Researcher: An aspartate in a target loop lies among aromatic and basic side chains from the antibody, and it is the most distinctive residue of this site. The target is a carboxymuconolactone decarboxylase-like domain-containing protein, and the binder is an antibody Fv.

The target sequence is: MTRLSLPDYDQLSTDQKRVYDDIAAGPRGSVRGPLAIWLNRPELADAAQNLGRYCRYDCSLPKKLRELAILTTARLWDAEFEWAAHVDHARDAGLSEDIIHALRNDQEVPLTTDAETVVYSVTQTLNTTRALPDDLYKQALDILGRDQLVDLIGLLGYYALISMTIKAFDIDPNELKTPKE

The starting design is: VH: DVQLQESGPSLVKPSQTLSLTCSVTGDSILRNAWSWIRKFPGNRLEYMGFVRISGKAFYNPSLKSRISITRDTSKNQYYLDLNSVTTEDTATYYCANRNLKYWGQGTLVTVSA VL: DIVLTQSPATLSVTPGNSVSLSCRASQSIGRALHWYQQKSHESPRLLIKYATESMSGIPSRFSGSGSGTDFTLSINSVETEDFGMYFCQQAFDRLLTFGGGTKLEIK

Predicted structure:
């Protein structure tokens, strides 16, 4: 059960309603999970949701690679809400069922392209050792290019924020099974 | 390069807790997930469980109420505790990484009165 | 649990001959099947991962094939050092399981 809840819409402040409406009118279509937590602080929610919108929908990293990084981060943090929210997006983006299955089951991931390999390796390394070795940096830059590498790091930072929020507030993945309004 | 070494008692009485240590050298235990496996007399292998990079553990459902796998990052060690042992828990116990490429040498534990 | 059935339980062979060891899974596991060798008083040694991928340092006489439910480890021209136990292991589920093993012994 989530440790903190958002009041009903009619009880929200003017600033909370503004940010709520902006999120609901955007590509996410609803306010759930980490977004609902952040909305207790509307300036934080506004800044974070705009970063997240860029990372999810508009960044230079191809959608399949975004979802690989997101699912890998979700497994590294044990963030079940994050996994549940993104696994179907990863399928729709063309991430193979073999990769998704291996990530879910803590198996060696059967990566098929150099781009997948560097995205996975950068995600793993930064989340576990908090450093990027020179060889992996050069490989990532060569394979992804400057723009995609910078966007990958931005996306990893955003999903670390998501993961910390999920863990700190015990956000329940079963909130995703509730029908959207 | 990565080496694992089991340590602990070779004899445990029924109803007691079997406690084993795996010492890891050549890498930090924070970088990987780490497993316990046992081999019974008659060469049957059983995967017991693992501890994830996050520190959360997964256990074989057949052992769920009796097993605990934990780690101490300051010692670069991880541990197996198996409660309420019987003679059926007599086996050679191995520590290994999650994908079972690196194994310890194994330690025989006998459960006997 | 995914059950792996290995056959035969014992395989007697004269050195220089070739053999095949079978592993059958109770459900499809794609190619998430690994093969191990265990000699007396040694730890298991990973030979083949993902049904067909030989590990570094494994002699070329060892090869793996199969996918889905039926898998084979082949040893061409068995050498005296190859005698011992062989196990298959599935890496499809979070709970890893092993086959019952095939003992390869001198005829």
């Amino acid at each position: 059960m989530t440790r903190l809840s958002l009041p009903d819409y009619d009880q929200l402040s003017t600033d909370q309603k503004r940010v709520y409406d902006d999120i609901a009118a955007g590509p996410r279509g609803s306010v759930r999970g980490p977004l609902a937590i952040w909305l207790n602080r509307p300036e934080l929610a506004d800044a974070a949701q705009n970063l997240g919108r860029y990372c999810r929908y508009d960044c230079s990293l191809p959608k399949k690679l975004r979802e690989l990084a997101i699912l890998t981060t979700a497994r590294l943090w044990d963030a079940e809400f994050e996994w549940a929210a993104h696994v179907d997006h990863a399928r729709d983006a063309g991430l193979s069922e073999d990769i998704i299955h291996a990530l879910r089951n803590d198996q060696e991931v059967p990566l098929t392209t150099d781009a997948e390999t560097v995205v996975y390796s950068v995600t793993q390394t930064l989340n576990t050792t908090r450093a990027l070795p020179d060889d992996l940096y050069k490989q990532a830059l060569d394979i992804l290019g400057r723009d995609q590498l910078v966007d990958l790091i931005g996306l990893l930072g955003y999903y670390a924020l998501i993961s910390m929020t999920i863990k700190a507030f015990d956000i329940d993945p079963n909130e995703l099974k509730t029908p959207k309004e | 390069d990565v080496q694992l070494q089991e340590s602990g008692p070779s004899l445990v009485k029924p109803s007691q807790t079997l406690s084993l240590t795996c010492s890891v050298t050549g890498d930090s235990i924070l970088r990987n997930a780490w497993s316990w496996i046992r081999k019974f007399p008659g060469n049957r292998l059983e995967y017991m469980g693992f501890v994830r990079i996050s520190g959360k553990a997964f256990y074989n459902p057949s052992l769920k109420s009796r097993i605990s796998i934990t780690r101490d990052t300051s010692k670069n060690q991880y541990y197996l505790d198996l409660n309420s042992v019987t003679t059926e828990d007599t086996a050679t116990y191995y520590c290994a990484n999650r994908n079972l490429k690196y194994w310890g040498q194994g330690t025989l534990v006998t459960v006997s009165a | 649990d995914i059950v792996l059935t290995q056959s035969p339980a014992t395989l007697s062979v004269t050195p220089g001959n070739s053999v095949s060891l079978s592993c059958r899974a109770s459900q499809s596991i794609g190619r998430a099947l690994h093969w191990y060798q265990q000699k007396s008083h040694e730890s298991p040694r990973l030979l083949i991962k993902y049904a067909t991928e030989s590990m570094s340092g494994i002699p070329s006489r060892f090869s793996g094939s199969g996918s889905g439910t039926d898998f084979t480890l082949s040893i061409n021209s068995v050498e005296t050092e190859d005698f011992g136990m062989y196990f298959c292991q599935q890496a499809f589920d979070r709970l890893l399981t092993f086959g019952g093993g095939t003992k390869l012994e001198i005829k």

How do the two meet?

Modeller: All structures and binding effects here are predictions, and nothing is measured. Numbering runs sequentially along each chain, without an antibody scheme. H: and L: mark the binder's heavy and light chains, and target residues have no prefix.

That aspartate is Asp106. It forms salt bridges with H:Arg52 and L:Arg94, while H:Phe50 and H:Arg98 rest against it. The light chain also meets His101, Gln107 and Glu108, and the heavy chain reaches Leu76, Asp78 and Thr129. Each variant is compared with the template, meaning the best design so far.

Researcher: What happens with H:arginine 98 to tryptophan?

Modeller: The variant is predicted to bind far more weakly. H:Arg98, in CDR-H3, hydrogen bonds to the backbone of Asn105 and Asp106. With tryptophan there is no reliable model of the complex, so new contacts are unknown. A rigid indole probably cannot replace a flexible side chain with several hydrogen bond donors.

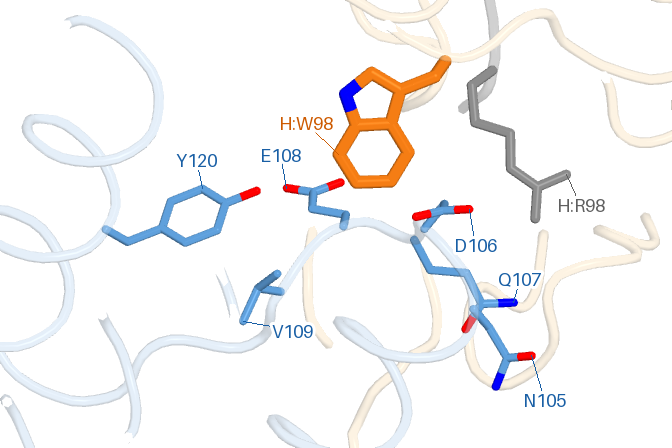
H:arginine 98 to tryptophan beside Asn105 through Val109, with the old side chain gray, the new one orange and target residues blue. The close-ups each come from a single predicted structure, whose polar contacts are dashed; the text counts only contacts that most of the models share.

Researcher: And H:serine 54 to aspartate together with L:aspartate 93 to histidine?

Modeller: The pair is predicted to impair binding severely. In the template, H:Ser54 in CDR-H2 hydrogen bonds to Asp78, and the backbone of L:Asp93 in CDR-L3 bonds to Gln107. The variant cannot be placed on the target with confidence. Repulsion between the new aspartate and Asp78 is plausible, but neither edit can be blamed separately.

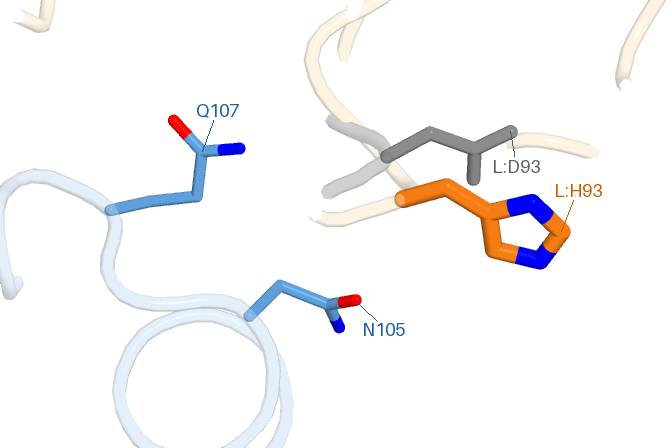
L:aspartate 93 to histidine, with Asn105 and Gln107.

Researcher: How does H:arginine 52 to glutamate fare?

Modeller: It is predicted to destabilize the complex greatly. This CDR-H2 arginine makes salt bridges to both Asp78 and Asp106, and hydrogen bonds to the backbone of Arg75 despite their like charges. The variant's binding geometry is uncertain, but glutamate would presumably put a negative charge between two carboxylates, turning attraction into repulsion.

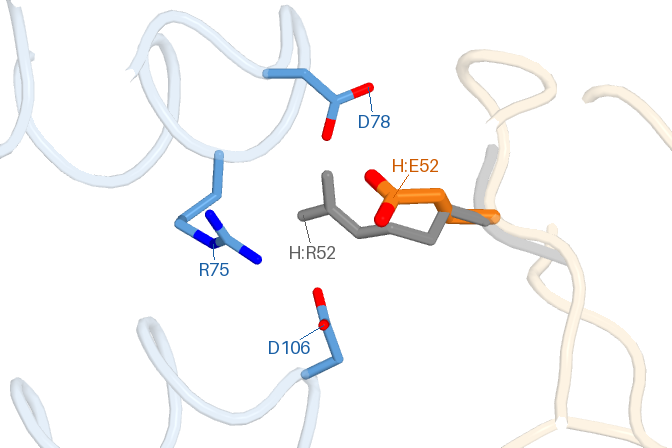
H:arginine 52 to glutamate, laid onto the template's pose, with Arg75, Asp78 and Asp106.

Researcher: What about H:arginine 31 to lysine?

Modeller: That edit is predicted to be neutral, so the template keeps arginine. Either residue at this CDR-H1 position lies against Thr129. Both have a long aliphatic stretch, which suggests that the contact does not depend on arginine's guanidinium group.

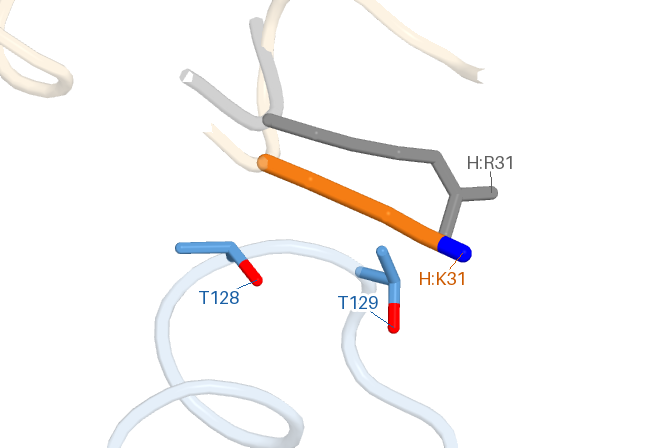
H:arginine 31 to lysine, with Thr128 and Thr129.

Researcher: What does L:alanine 91 to isoleucine do?

Modeller: It is predicted to weaken binding. The backbone of L:Ala91, in CDR-L3, hydrogen bonds to Gln107, and isoleucine replaces that bond with a packing contact. H:Asn99 gains a bond to the Glu108 backbone, apparently without making up the difference. The larger side chain may disturb the fit of Gln107 against the loop.

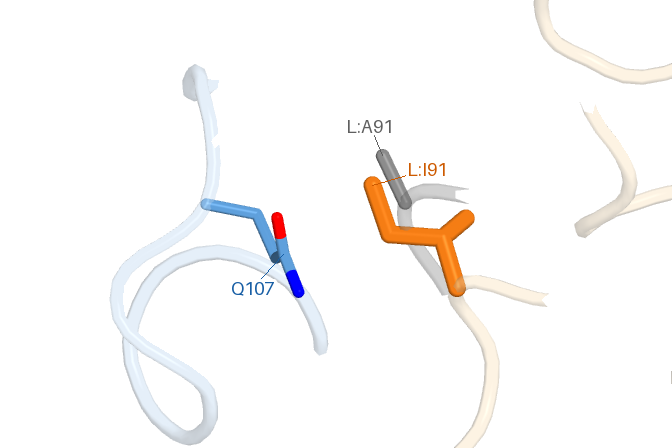
L:alanine 91 to isoleucine, with Gln107.

Researcher: And H:phenylalanine 50 to valine?

Modeller: This is predicted to be strongly deleterious. The ring of H:Phe50, in CDR-H2, sits against Asp106, and the valine variant has no dependable bound arrangement. Valine may be too short to fill that space, with no polar group to offer instead, though there are no new contacts to confirm this.

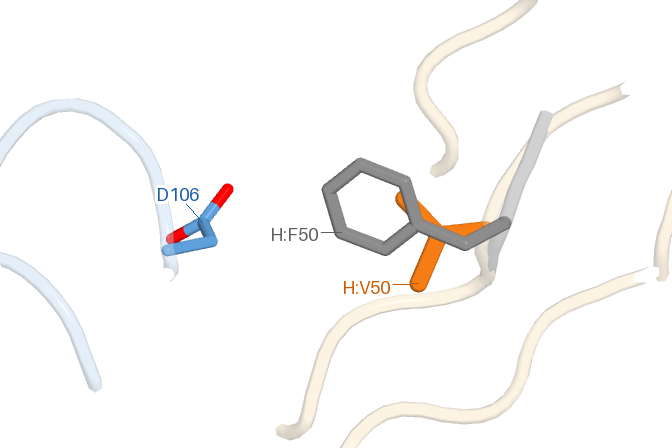
H:phenylalanine 50 to valine, with Asp106.

Researcher: What about H:phenylalanine 50 to threonine with L:leucine 96 to serine?

Modeller: Together they are predicted to leave binding about unchanged, and neither is kept. H:Thr50 has no lasting contact with the target, but L:Ser96 in CDR-L3 hydrogen bonds to Gln107, which leucine only grazes. L:Tyr50 gains packing against Pro110. Meanwhile, H:Arg98 loses its packing against Asp106, L:Ala91 its bond to Gln107, and L:Arg94 its bond to the Arg104 backbone.

The ring is therefore dispensable in this setting. Either threonine's polarity suits the position better than valine does, or the serine compensates, and this pair cannot tell us which.

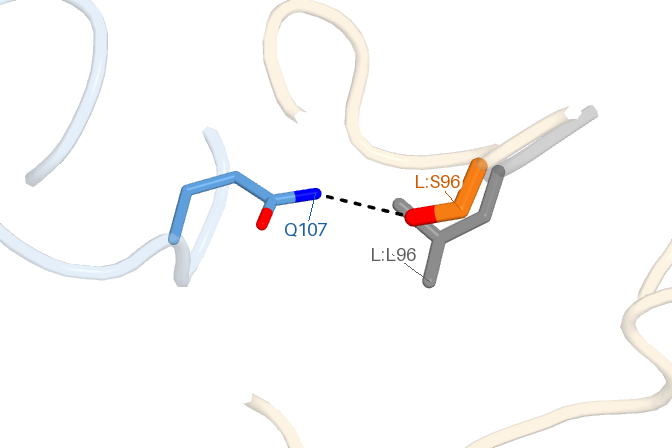
L:leucine 96 to serine, with Gln107.

Researcher: How about H:arginine 31 to glutamate with H:serine 54 to tyrosine?

Modeller: This variant is predicted to bind much more weakly. The original residues contact Thr129 and Asp78 respectively, and no trustworthy pose shows what their replacements do. Tyrosine might crowd a spot that fits serine, or the added negative charge might be unwelcome at a largely acidic site. The two effects cannot be separated.

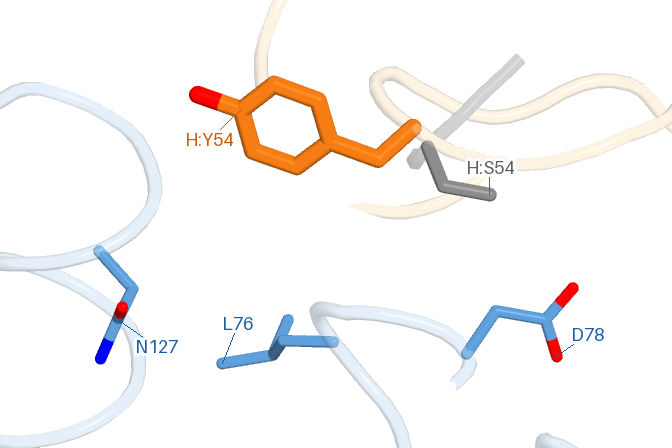
H:serine 54 to tyrosine, with Leu76, Asp78 and Asn127.

Researcher: What happens with L:glycine 30 to arginine?

Modeller: It is predicted to improve binding, and this variant becomes the template. Glycine at this CDR-L1 position makes no stable contact, whereas arginine reaches Asp98 on a target helix and forms a salt bridge. Elsewhere, H:Asn99 settles against Glu108 and bonds to its backbone, and L:Tyr50 meets Pro110, while H:Arg52 loses its bond to the Arg75 backbone. The new charge pair is the likeliest explanation, perhaps helped by those adjustments.

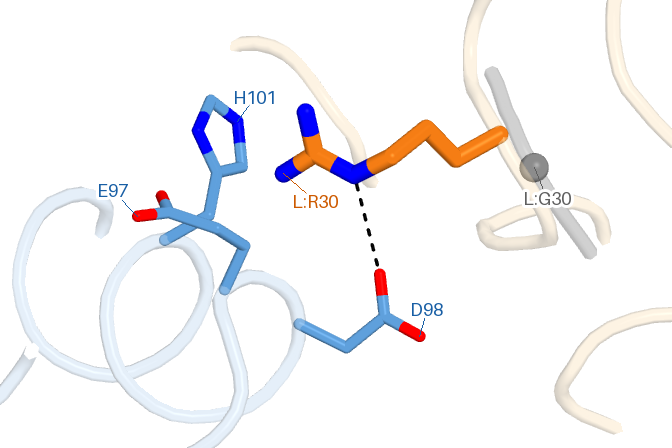
L:glycine 30 to arginine, with Glu97, Asp98 and His101.

Researcher: On that template, what about H:phenylalanine 50 to isoleucine with L:alanine 91 to leucine?

Modeller: The combination is predicted to weaken binding sharply. H:Ile50 loses touch with Asp106, and L:Leu91 trades the backbone bond to Gln107 for packing. CDR-H3 also loses its hydrogen bonds to the target backbone, from H:Arg98 to Asn105 and Asp106 and from H:Asn99 to Glu108, although the L:Phe92 backbone gains one to Asn105. The edits may together shift how the target loop is seated, but their shares are unknown.

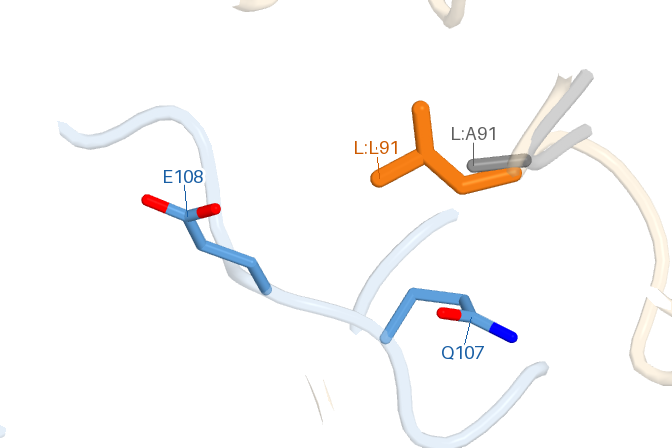
L:alanine 91 to leucine, with Gln107 and Glu108.

Researcher: And L:arginine 94 to lysine?

Modeller: Predicted binding is essentially unchanged, and the template stays. L:Arg94, in CDR-L3, pairs with Asp106 and bonds to the Arg104 backbone, but lies near the positive charges of Arg75 and Arg104. Lysine keeps the salt bridge, loses the backbone bond and leans on Asn105. It remains close to the charge of Arg75 only, so the gains and losses plausibly cancel.

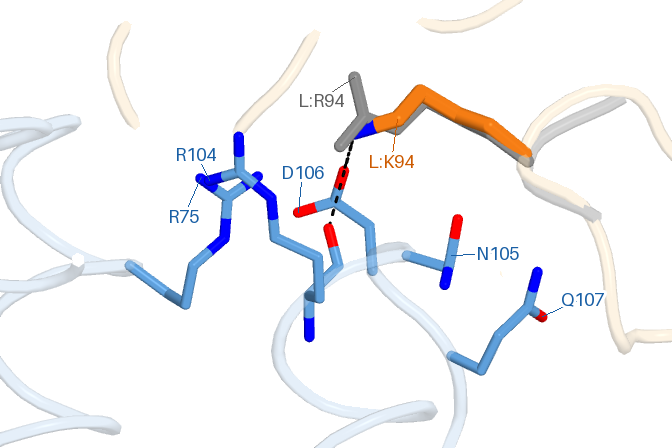
L:arginine 94 to lysine, with Arg75 and Arg104 through Gln107.

Researcher: What does H:arginine 98 to glutamine do?

Modeller: It is predicted to impair binding. Glutamine retains the packing and backbone bond at Asp106 but loses the bond to Asn105. H:Asn99 switches from the backbone of Glu108 to its side chain, L:Ala91 exchanges its Gln107 bond for packing, and H:Arg52 gains packing against Asp106. Taken with the tryptophan variant, this suggests that arginine's reach, donors and charge suit this loop particularly well.

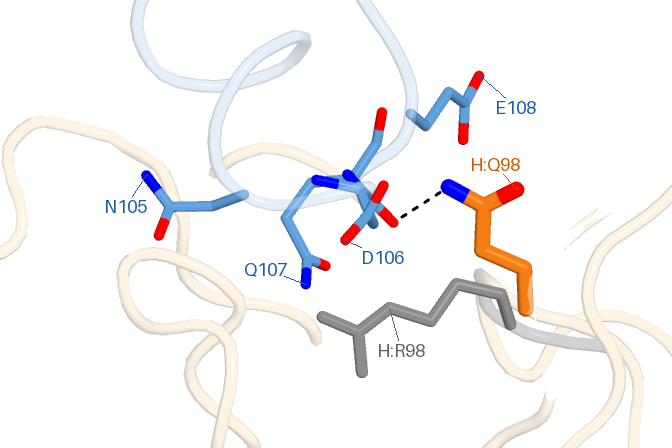
H:arginine 98 to glutamine, with Asn105 through Glu108.

Researcher: How about L:arginine 94 to histidine with L:leucine 96 to serine?

Modeller: The pair is predicted to be neutral and is not carried forward. Histidine hydrogen bonds to Asn105 and Asp106 and rests against Asn105, in place of arginine's salt bridge and backbone bond. Here L:Ser96 only brushes Gln107, as leucine does. H:Arg52 regains its Arg75 backbone bond and Asp106 packing, while L:Ala91 loses its bond to Gln107. New hydrogen bonds and less repulsion may offset the missing salt bridge.

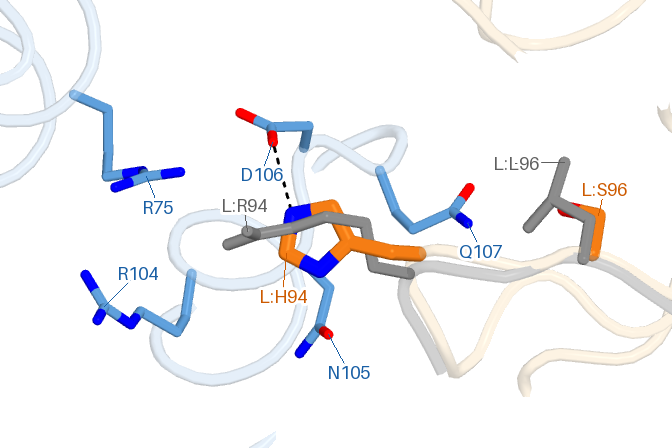
L:arginine 94 to histidine and L:leucine 96 to serine, with Arg75 and Arg104 through Gln107.

Researcher: What happens with H:serine 28 to leucine and L:alanine 32 to phenylalanine?

Modeller: This variant is predicted to bind more tightly, and both edits enter the template. Neither original residue contacts the target consistently. L:Phe32, in CDR-L1, now lies against Asp98, His101 and Ala102, a helix face that a broad ring can cover. In CDR-H1, H:Leu28 just skims Thr129, and nearby H:Leu30 gains packing against Thr128. Added surface contact probably helps, but no variant isolates either edit.

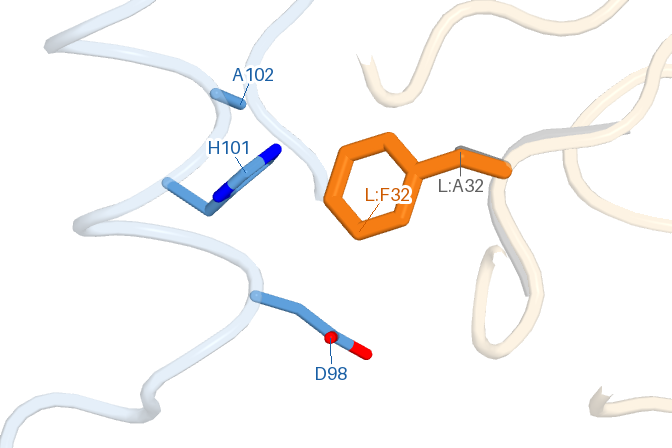
L:alanine 32 to phenylalanine, with Asp98, His101 and Ala102.

Researcher: And H:leucine 28 to methionine?

Modeller: It is predicted to have no appreciable effect on binding, so leucine stays. Both side chains make only glancing contact with Thr129, which probably gives the target little means of distinguishing two similarly sized hydrophobic residues.

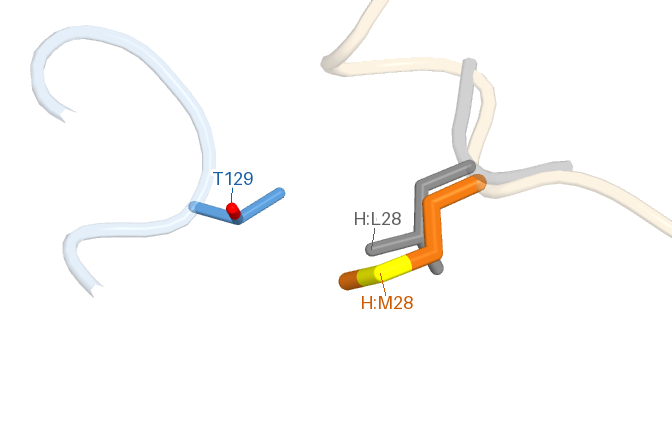
H:leucine 28 to methionine, with Thr129.

Researcher: Which design comes out best overall?

Modeller: It is the one carrying L:glycine 30 to arginine, L:alanine 32 to phenylalanine and H:serine 28 to leucine. It is predicted to bind more tightly than the starting design, and its interface is modelled with confidence.

Its sequence is: VH: DVQLQESGPSLVKPSQTLSLTCSVTGDLILRNAWSWIRKFPGNRLEYMGFVRISGKAFYNPSLKSRISITRDTSKNQYYLDLNSVTTEDTATYYCANRNLKYWGQGTLVTVSA VL: DIVLTQSPATLSVTPGNSVSLSCRASQSIRRFLHWYQQKSHESPRLLIKYATESMSGIPSRFSGSGSGTDFTLSINSVETEDFGMYFCQQAFDRLLTFGGGTKLEIK

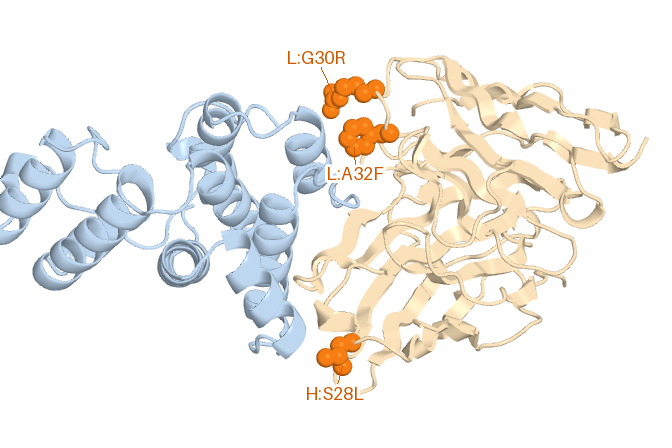
The whole final complex, with the target pale blue, the binder pale orange and side chains that differ from the start as orange spheres.

Researcher: What does this target want from a binder?

Modeller: The predictions favor positive charges and hydrogen bond donors around its acidic loops. H:Arg52 bridges Asp78 and Asp106, H:Arg98 holds the backbone of Asn105 and Asp106, and L:Lys49 pairs with Glu108. They also favor extending CDR-L1 onto the adjoining helix, where L:Arg30 and L:Arg31 both pair with Asp98 in the best design. An aromatic ring fits there too, although the predicted benefit of L:Phe32 is seen only alongside H:Leu28.

Near Gln107, the predictions favor the small L:Ala91 over bulkier aliphatic residues. H:Phe50 is the safest choice against Asp106, since its only tolerated replacement is threonine accompanied by L:Ser96. There is more freedom at H:Arg31 and H:Leu28, which accept similar side chains, and at L:Arg94, where both replacements keep a polar contact with Asp106.

The predictions argue against reversing the charge of H:Arg52, replacing H:Arg98 with a bulky ring or a shorter neutral chain, and swapping H:Phe50 for a branched hydrophobic residue. Acidic or bulky replacements for H:Ser54 near Asp78 also look risky, though that evidence comes only from paired edits.